# Design review: a nanobody against a Treponema BrnT family toxin

Target, the BrnT family toxin: MERNTEFVYLDTFVWDTDKNELNKKKHGGVSFELASRVFNDPLLYNVYDYSHSDDEYREKYIGKIEGHYIVSVIATDRDNLIRLISARKADKMEVRCYEENAKRIQSY

Starting nanobody: DVQLVESGGGLVQAGGSLRLSCAASGFTSPFGPMYWGRQAPGKGREWVSGINYGGTSAAYASSVKGRFTISRDNAKNTLYLQMNNLKPEDTALYYCARQNSEVEPPDYYWGQGTQVTVSS

The two are predicted to dock like this:
């Protein structure tokens, strides 16, 4: 297996090229380039990701991408950059969480 | 320790301008959006504006759109609200807010606020 890791640096984002390719295969073609756009959503939902090991701090980000659907992104802070780890189309529960949070924010 | 500290409020005549600041510190993850809200006497909290981490996308309540501009400076961990053409209806305690991502469902951190009073 290749041991060299190639990273992409784009604006405030960073990701492992091999992880991006794996993510596209696993998650219906969702790329990290596309997924990074959830961070343009001012109603972005974020929560600590309890489902991963305790080897590093990770958060789940659920946001709306301009052009119609909600994406769930796992990311971490690496040297003040947003390191993308995985991304997929949000499931029904995640969509509900996003929508309920957006209503709470905007109904104050 | 998480802190959100607002400043820049005051008394201003209708039609005037103010710029609010919110200094943020102690957050584990810096990448979430930030918000301004307000609470007028005898009323509930009202969402005013929000901005993404990158500062490139903002949203506004209809009552302030075109008059208020939200911005942030991530190097200083500071959120701003430029308020122009102020009206007596804008009189309120203004506070900044951010999601507490360490609980599910998320709750919010928010500051003590800074008072804005607009005289007619």
């Amino acid at each position: 297996m290749e041991r060299n890791t190639e990273f992409v640096y784009l604006d405030t984002f960073v990701w492992d090229t091999d992880k991006n390719e794996l993510n596209k295969k696993k998650h219906g073609g969702v790329s990290f380039e596309l997924a990074s756009r959830v961070f343009n959503d001012p109603l972005l939902y974020n929560v600590y990701d309890y489902s991963h090991s305790d080897d590093e701090y990770r958060e789940k980000y659920i946001g709306k991408i301009e052009g119609h659907y909600i994406v769930s992104v796992i990311a971490t802070d690496r040297d003040n950059l947003i390191r993308l780890i995985s991304a997929r189309k949000a499931d029904k529960m995640e969509v509900r969480c996003y929508e309920e949070n957006a209503k709470r924010i905007q109904s104050y | 320790d998480v802190q959100l500290v607002e400043s820049g409020g005051g008394l201003v005549q209708a039609g005037g301008s103010l710029r609010l600041s919110c200094a943020a510190s102690g957050f584990t993850s810096p990448f979430g959006p930030m918000y301004w809200g307000r609470q007028a006497p005898g009323k509930g909290r009202e969402w005013v504006s929000g901005i993404n981490y990158g500062g490139t996308s903002a949203a506004y309540a209809s009552s302030v759109k075109g008059r208020f501009t939200i911005s942030r400076d991530n190097a200083k961990n500071t959120l701003y609200l430029q308020m122009n053409n102020l009206k007596p209806e804008d009189t309120a305690l203004y506070y900044c807010a951010r999601q507490n991502s360490e609980v599910e469902p998320p709750d919010y951190y928010w500051g003590q606020g800074t008072q804005v009073t607009v005289s007619s």

The site centres on target residues F39 to Y48. The binder's CDR1 and CDR2 meet the loop within this stretch, while CDR3 follows the strand after it. On one side, binder F31 and Y53 cover a patch around target I82. On the other, framework and CDR3 residues reach the target helix carrying N101, R104 and I105.

Numbering is sequential along each chain, with no antibody scheme. All structures and binding effects here are computed rather than measured.

## Step 1: positions 103 and 106

With V to I at position 103 and P to E at position 106, predicted affinity falls sharply. In the starting design, which remains the current lead, V103 grazes target V47, while P106 rests on target Y45 and hydrogen-bonds through its backbone to target R104. The variant has no reliable pose. Losing proline's rigidity may unsettle CDR3, but neither substitution is isolated.

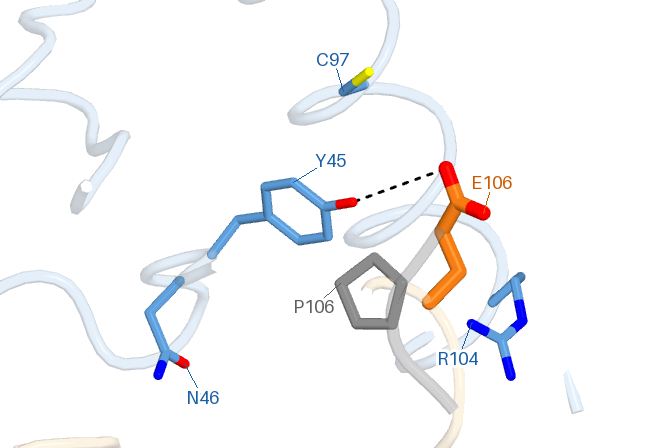
P to E at position 106, with the old side chain gray, the new one orange and target Y45, N46, C97 and R104 blue. Each close-up shows one of several predicted models, with close polar atoms joined by dashes; some don't hold up in repeat predictions, and the text doesn't count them.

## Step 2: positions 33 and 56

The outcome of P to M at position 33 and T to S at position 56 is no real change in predicted binding. The pose shifts: M33 keeps target L44 but leaves P42, and S56 hydrogen-bonds to target T12 and D77. CDR1 loses contacts with target Y57 and Y61, possibly cancelling the gains. Neither substitution is kept.

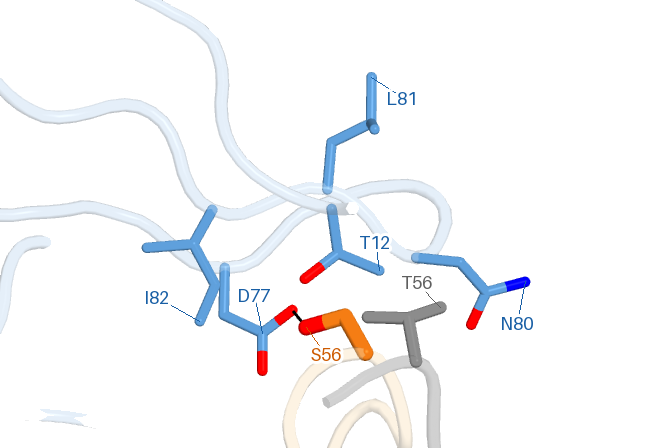
T to S at position 56 near target T12, D77, N80 and L81, with the old binder laid onto the new pose.

## Step 3: position 52

Carrying N to S at position 52, the binder roughly matches the current lead in modelled binding. The shorter CDR2 side chain still touches target N40 but gives up a hydrogen bond to the target F39 backbone, suggesting that bond contributes little. N52 stays.

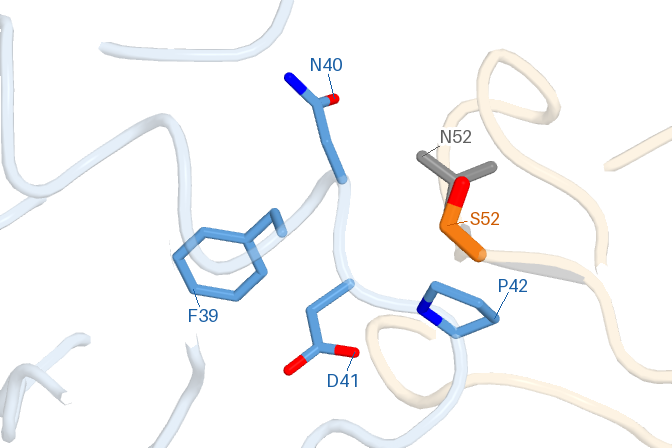
N to S at position 52 beside target F39, N40 and P42.

## Step 4: positions 101 and 108

With S to G at position 101 and Y to F at position 108, the binder is predicted to bind about as well as the current lead. Glycine keeps the backbone pairing with target Y48 but loses the hydrogen bond to target E59. Phenylalanine trades a hydrogen bond to target N101 for contact with the target's own Y108. Neither hydroxyl seems essential, and the lead is unchanged.

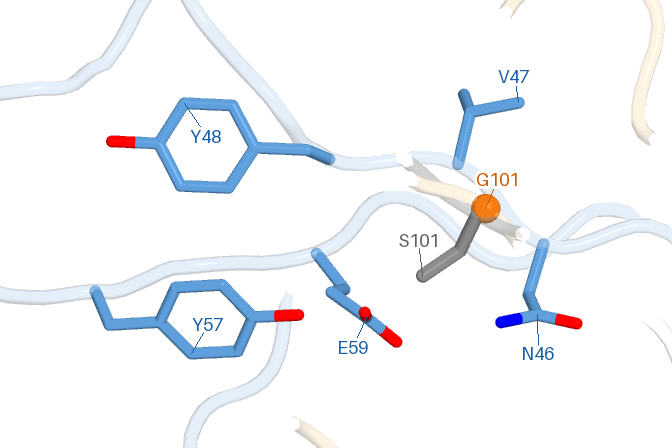
S to G at position 101 among target V47, Y48 and E59.

## Step 5: positions 57 and 108

Changing S to Y at position 57 and Y to K at position 108 seems to hurt predicted binding. Binder Y57 loses serine's hydrogen bond to the target N40 backbone. K108 bonds to the target R104 backbone but abandons target N101 and I105. Either loss could matter, and both substitutions are dropped.

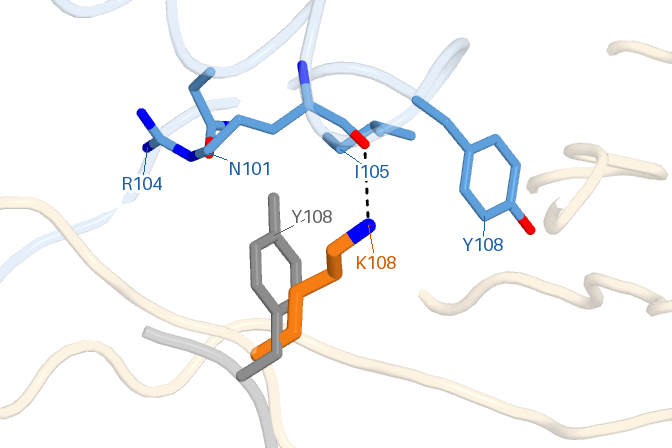
Y to K at binder position 108 near target N101, R104 and I105.

## Step 6: positions 51 and 101

For I to L at position 51 and S to F at position 101, the prediction is much weaker binding, so the lead stands. I51 only brushes target P42, whereas S101 fits closely against target N46 to Y48. A phenyl ring may crowd that strand, though there is no dependable pose to check.

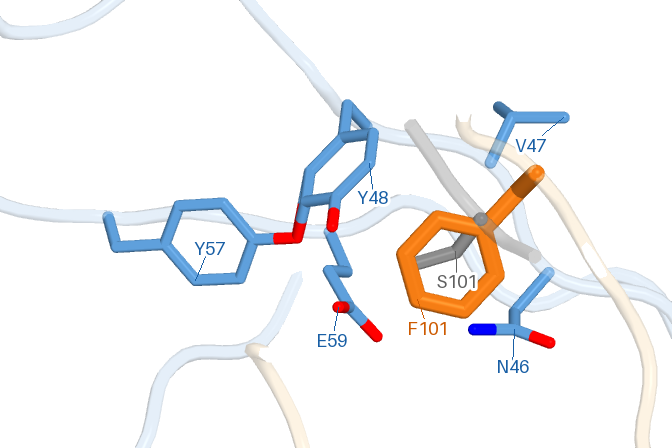
S to F at position 101 beside target N46, V47 and Y48.

## Step 7: positions 31 and 102

With F to L at position 31 and E to P at position 102, computed affinity drops steeply. F31 lies against target Y61, D77 and N80 to I82, and the E102 backbone hydrogen-bonds to target Y50. Leucine offers less surface and proline removes a backbone NH, so either could be responsible. The variant cannot be placed confidently and is discarded.

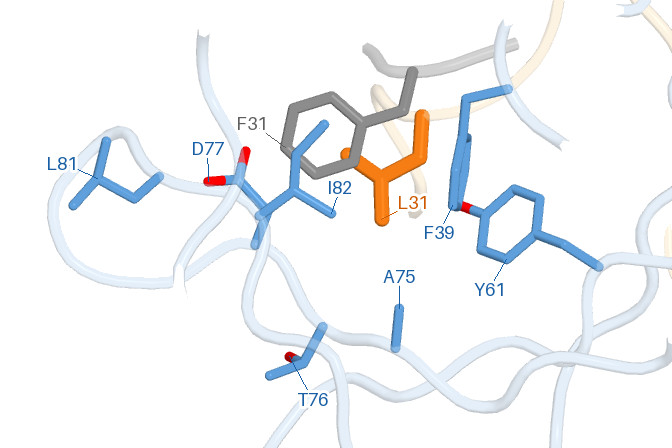
F to L at position 31 among target Y61, D77, L81 and I82.

## Step 8: positions 56 and 106

The result of T to Y at position 56 and P to I at position 106 is a predicted loss of binding. T56 hardly reaches target N40, and tyrosine finds no stable partner. I106 retains proline's contacts with target Y45 and R104, so the contacts leave the loss unexplained. The pair is set aside.

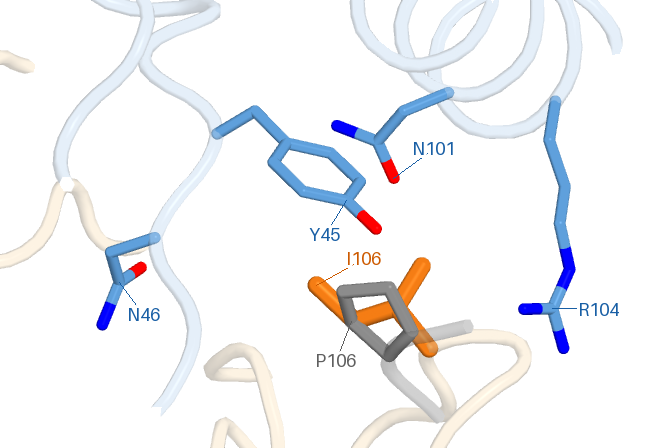
P to I at position 106 near target Y45, N101 and R104.

## Step 9: position 35

Carrying Y to V at position 35, the binder falls behind the current lead in modelled binding. Y35 bridges the target's loop and helix, hydrogen-bonding to the P42 backbone and leaning on I105. Valine holds neither contact, presumably being too short. A new bond from binder E102 to target Y57 apparently cannot compensate, and Y35 stays.

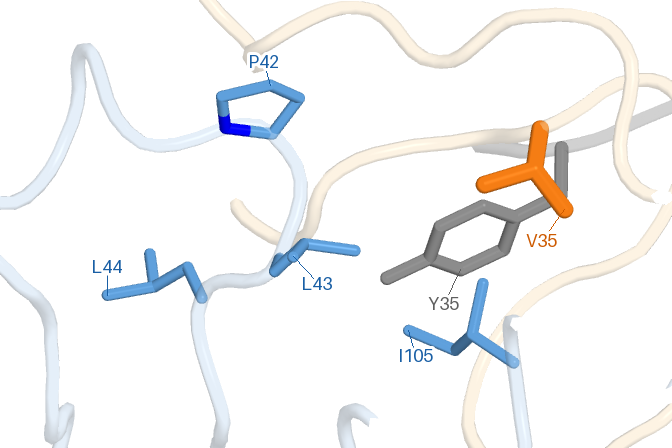
Y to V at position 35 near target P42, L44 and I105.

## Step 10: position 53

With Y to L at position 53, the binder is expected to bind more weakly than the current lead. The CDR2 tyrosine covers target T12 and I82, while the leucine variant yields no trustworthy pose. The ring may supply breadth that leucine lacks, and Y53 is retained.

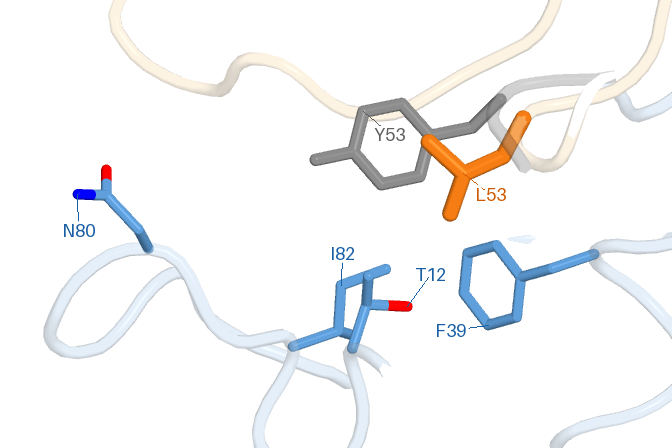
Y to L at position 53 beside target T12, F39 and I82.

## Step 11: positions 28 and 101

Changing T to K at position 28 and S to P at position 101 helps predicted binding, and this becomes the current lead. K28 touches target Y57, as threonine does. P101 keeps the backbone pairing with target Y48 and replaces the hydrogen bond to target E59 with packing. Proline may stiffen CDR3 in a suitable shape, but the credit cannot be assigned to either substitution alone.

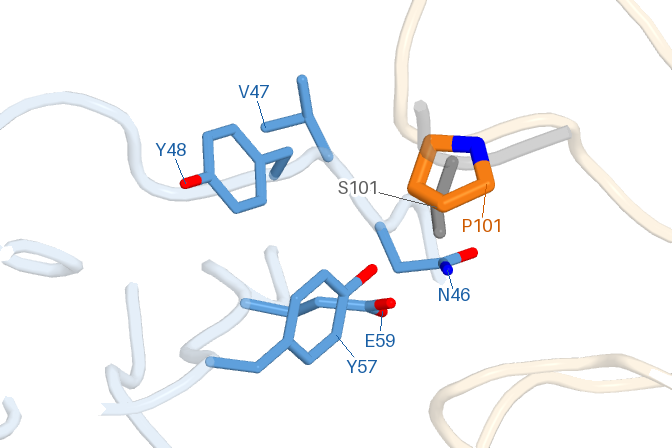
S to P at position 101 among target V47, Y48 and E59.

## Step 12: positions 56 and 106

For T to D at position 56 and P to I at position 106, computed binding worsens, and the lead stands. Position 56 still skims target N40, and I106 preserves contacts with target Y45, N101 and R104. As in step 8, the contacts give no explanation. The shared loss of proline is suggestive, but position 56 changes both times.

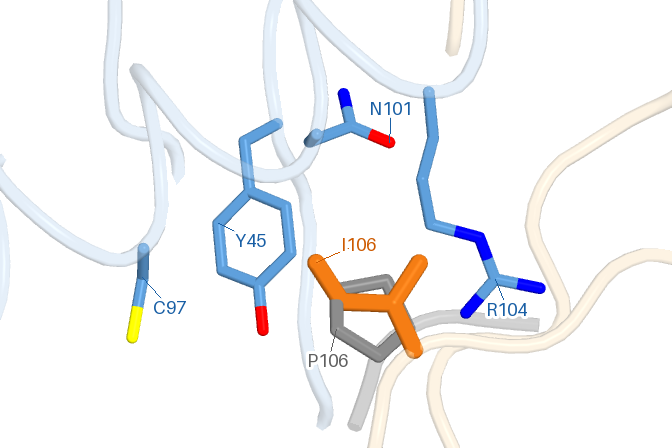
P to I at position 106 beside target Y45, C97, N101 and R104.

## Step 13: positions 50 and 99

With G to M at position 50 and Q to N at position 99, predicted affinity rises, and both are carried forward. Where glycine scarcely meets target P42, methionine settles against target P42 and L43, plausibly filling a hydrophobic gap. N99 keeps contact with target Y45 and the hydrogen bond to the target N46 backbone, adding another to that residue's side chain. Either substitution may contribute.

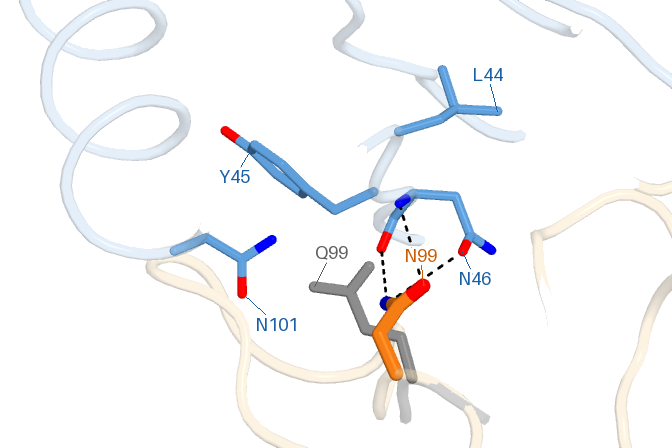
Q to N at position 99 near target L44, Y45 and N46.

## Step 14: position 57

The outcome of S to N at position 57 is a predicted gain in binding. Asparagine maintains the hydrogen bond to the target N40 backbone, while its packing moves from N40 to target P42. Its extra length seems to suit this loop, and it joins the current lead.

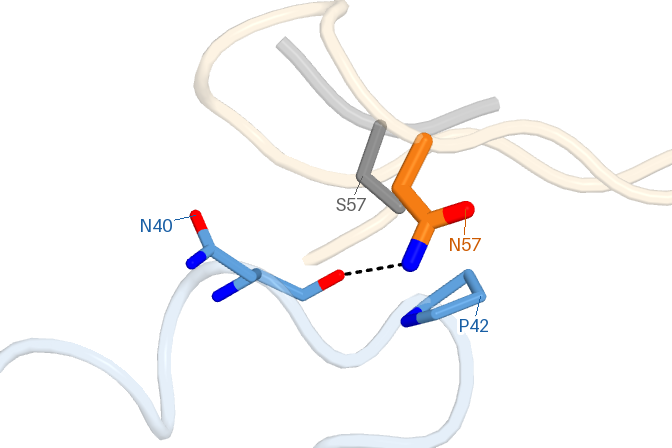
S to N at position 57 beside target N40 and P42.

## Step 15: positions 53 and 99

Carrying Y to N at position 53 and N to F at position 99, the binder falls far short of the current lead in modelled binding. The pair removes a ring from target I82 and replaces the amide bonded to the target N46 backbone with nonpolar bulk. Both could be costly, but no reliable pose emerges. Neither is kept.

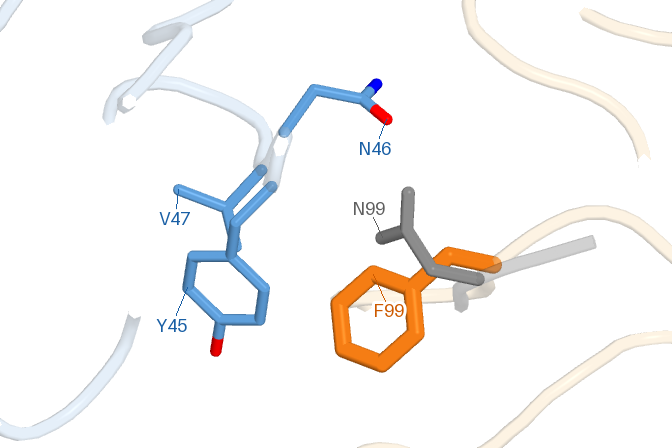
N to F at position 99 near target Y45, N46 and V47.

## Step 16: position 31

With F to L at position 31 alone, the binder is predicted to bind far more weakly than the current lead. Leucine still reaches target Y61, D77 and I82 but loses L81. Binder S29 also loses its hydrogen bond to target E59, and a new salt bridge between binder D107 and target R104 does not offset the losses. This patch appears to need the aromatic ring, so F31 stays.

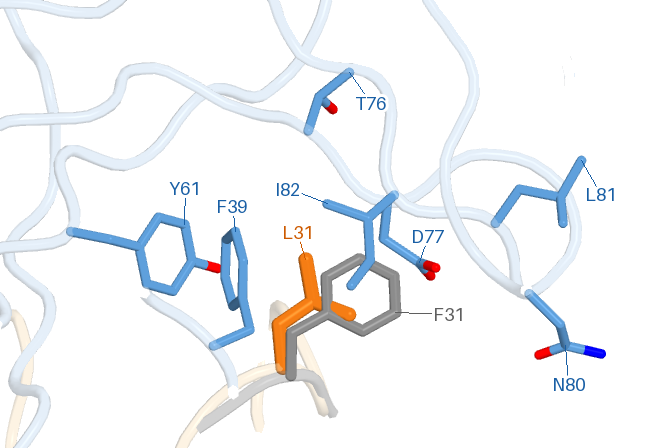
F to L at position 31 among target Y61, D77, L81 and I82.

## Step 17: position 101

Changing P to Y at position 101 hurts predicted binding. Tyrosine preserves the backbone pairing with target Y48 but loses the packing against it, as does binder K28. Together with step 6, this suggests that large rings fit poorly here. Proline is retained.

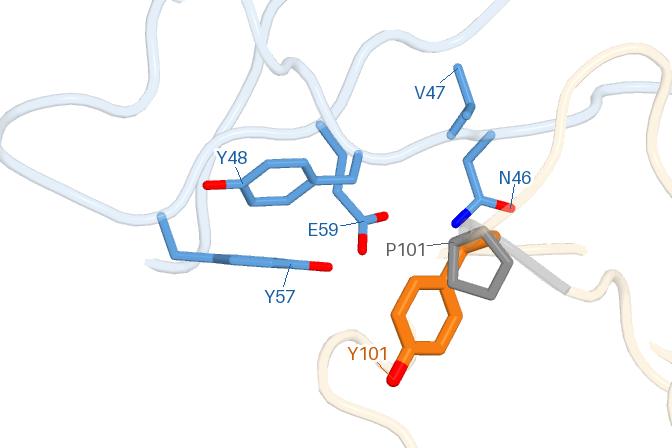
P to Y at position 101 beside target N46, V47 and Y48.

## The resulting design and the target's preferences

The best design overall comes from step 14: DVQLVESGGGLVQAGGSLRLSCAASGFKSPFGPMYWGRQAPGKGREWVSMINYGGTNAAYASSVKGRFTISRDNAKNTLYLQMNNLKPEDTALYYCARNNPEVEPPDYYWGQGTQVTVSS

It carries K28, M50, N57, N99 and P101, has a confidently modelled interface, and is predicted to bind far better than the start.

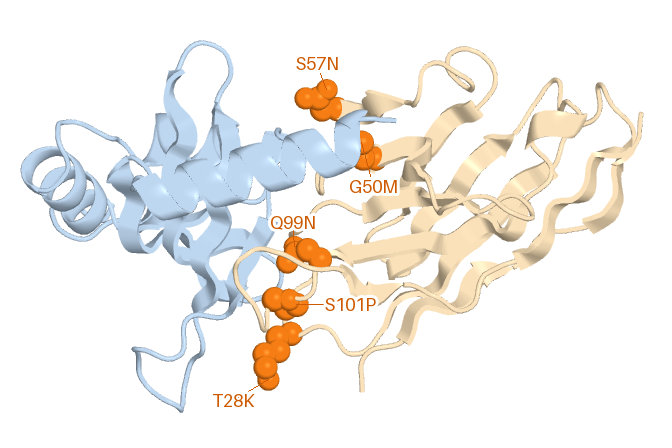
The final complex, with the target pale blue, the binder pale orange and side chains that differ from the start as orange spheres.

The predictions favor aromatic residues at three binder positions: F31 on the patch formed by target Y61, L81 and I82, Y53 beside it, and Y35 spanning target P42 and I105. Smaller aliphatic replacements each weaken computed binding, most severely at position 31.

At the target's N40 to L43 loop, they favor a compact hydrogen-bonding asparagine at binder position 57 and a hydrophobic methionine at 50. Along the target's Y45 to Y48 strand, they favor a short amide at binder position 99 and a compact residue, preferably proline, at 101. The support for K28, M50, N99 and P101 over the starting residues comes only from paired substitutions.

The predictions argue against bulky aromatics at binder position 101. More tentatively, they also disfavor phenylalanine at 99, lysine in place of the ring at 108, and replacing the proline at 106.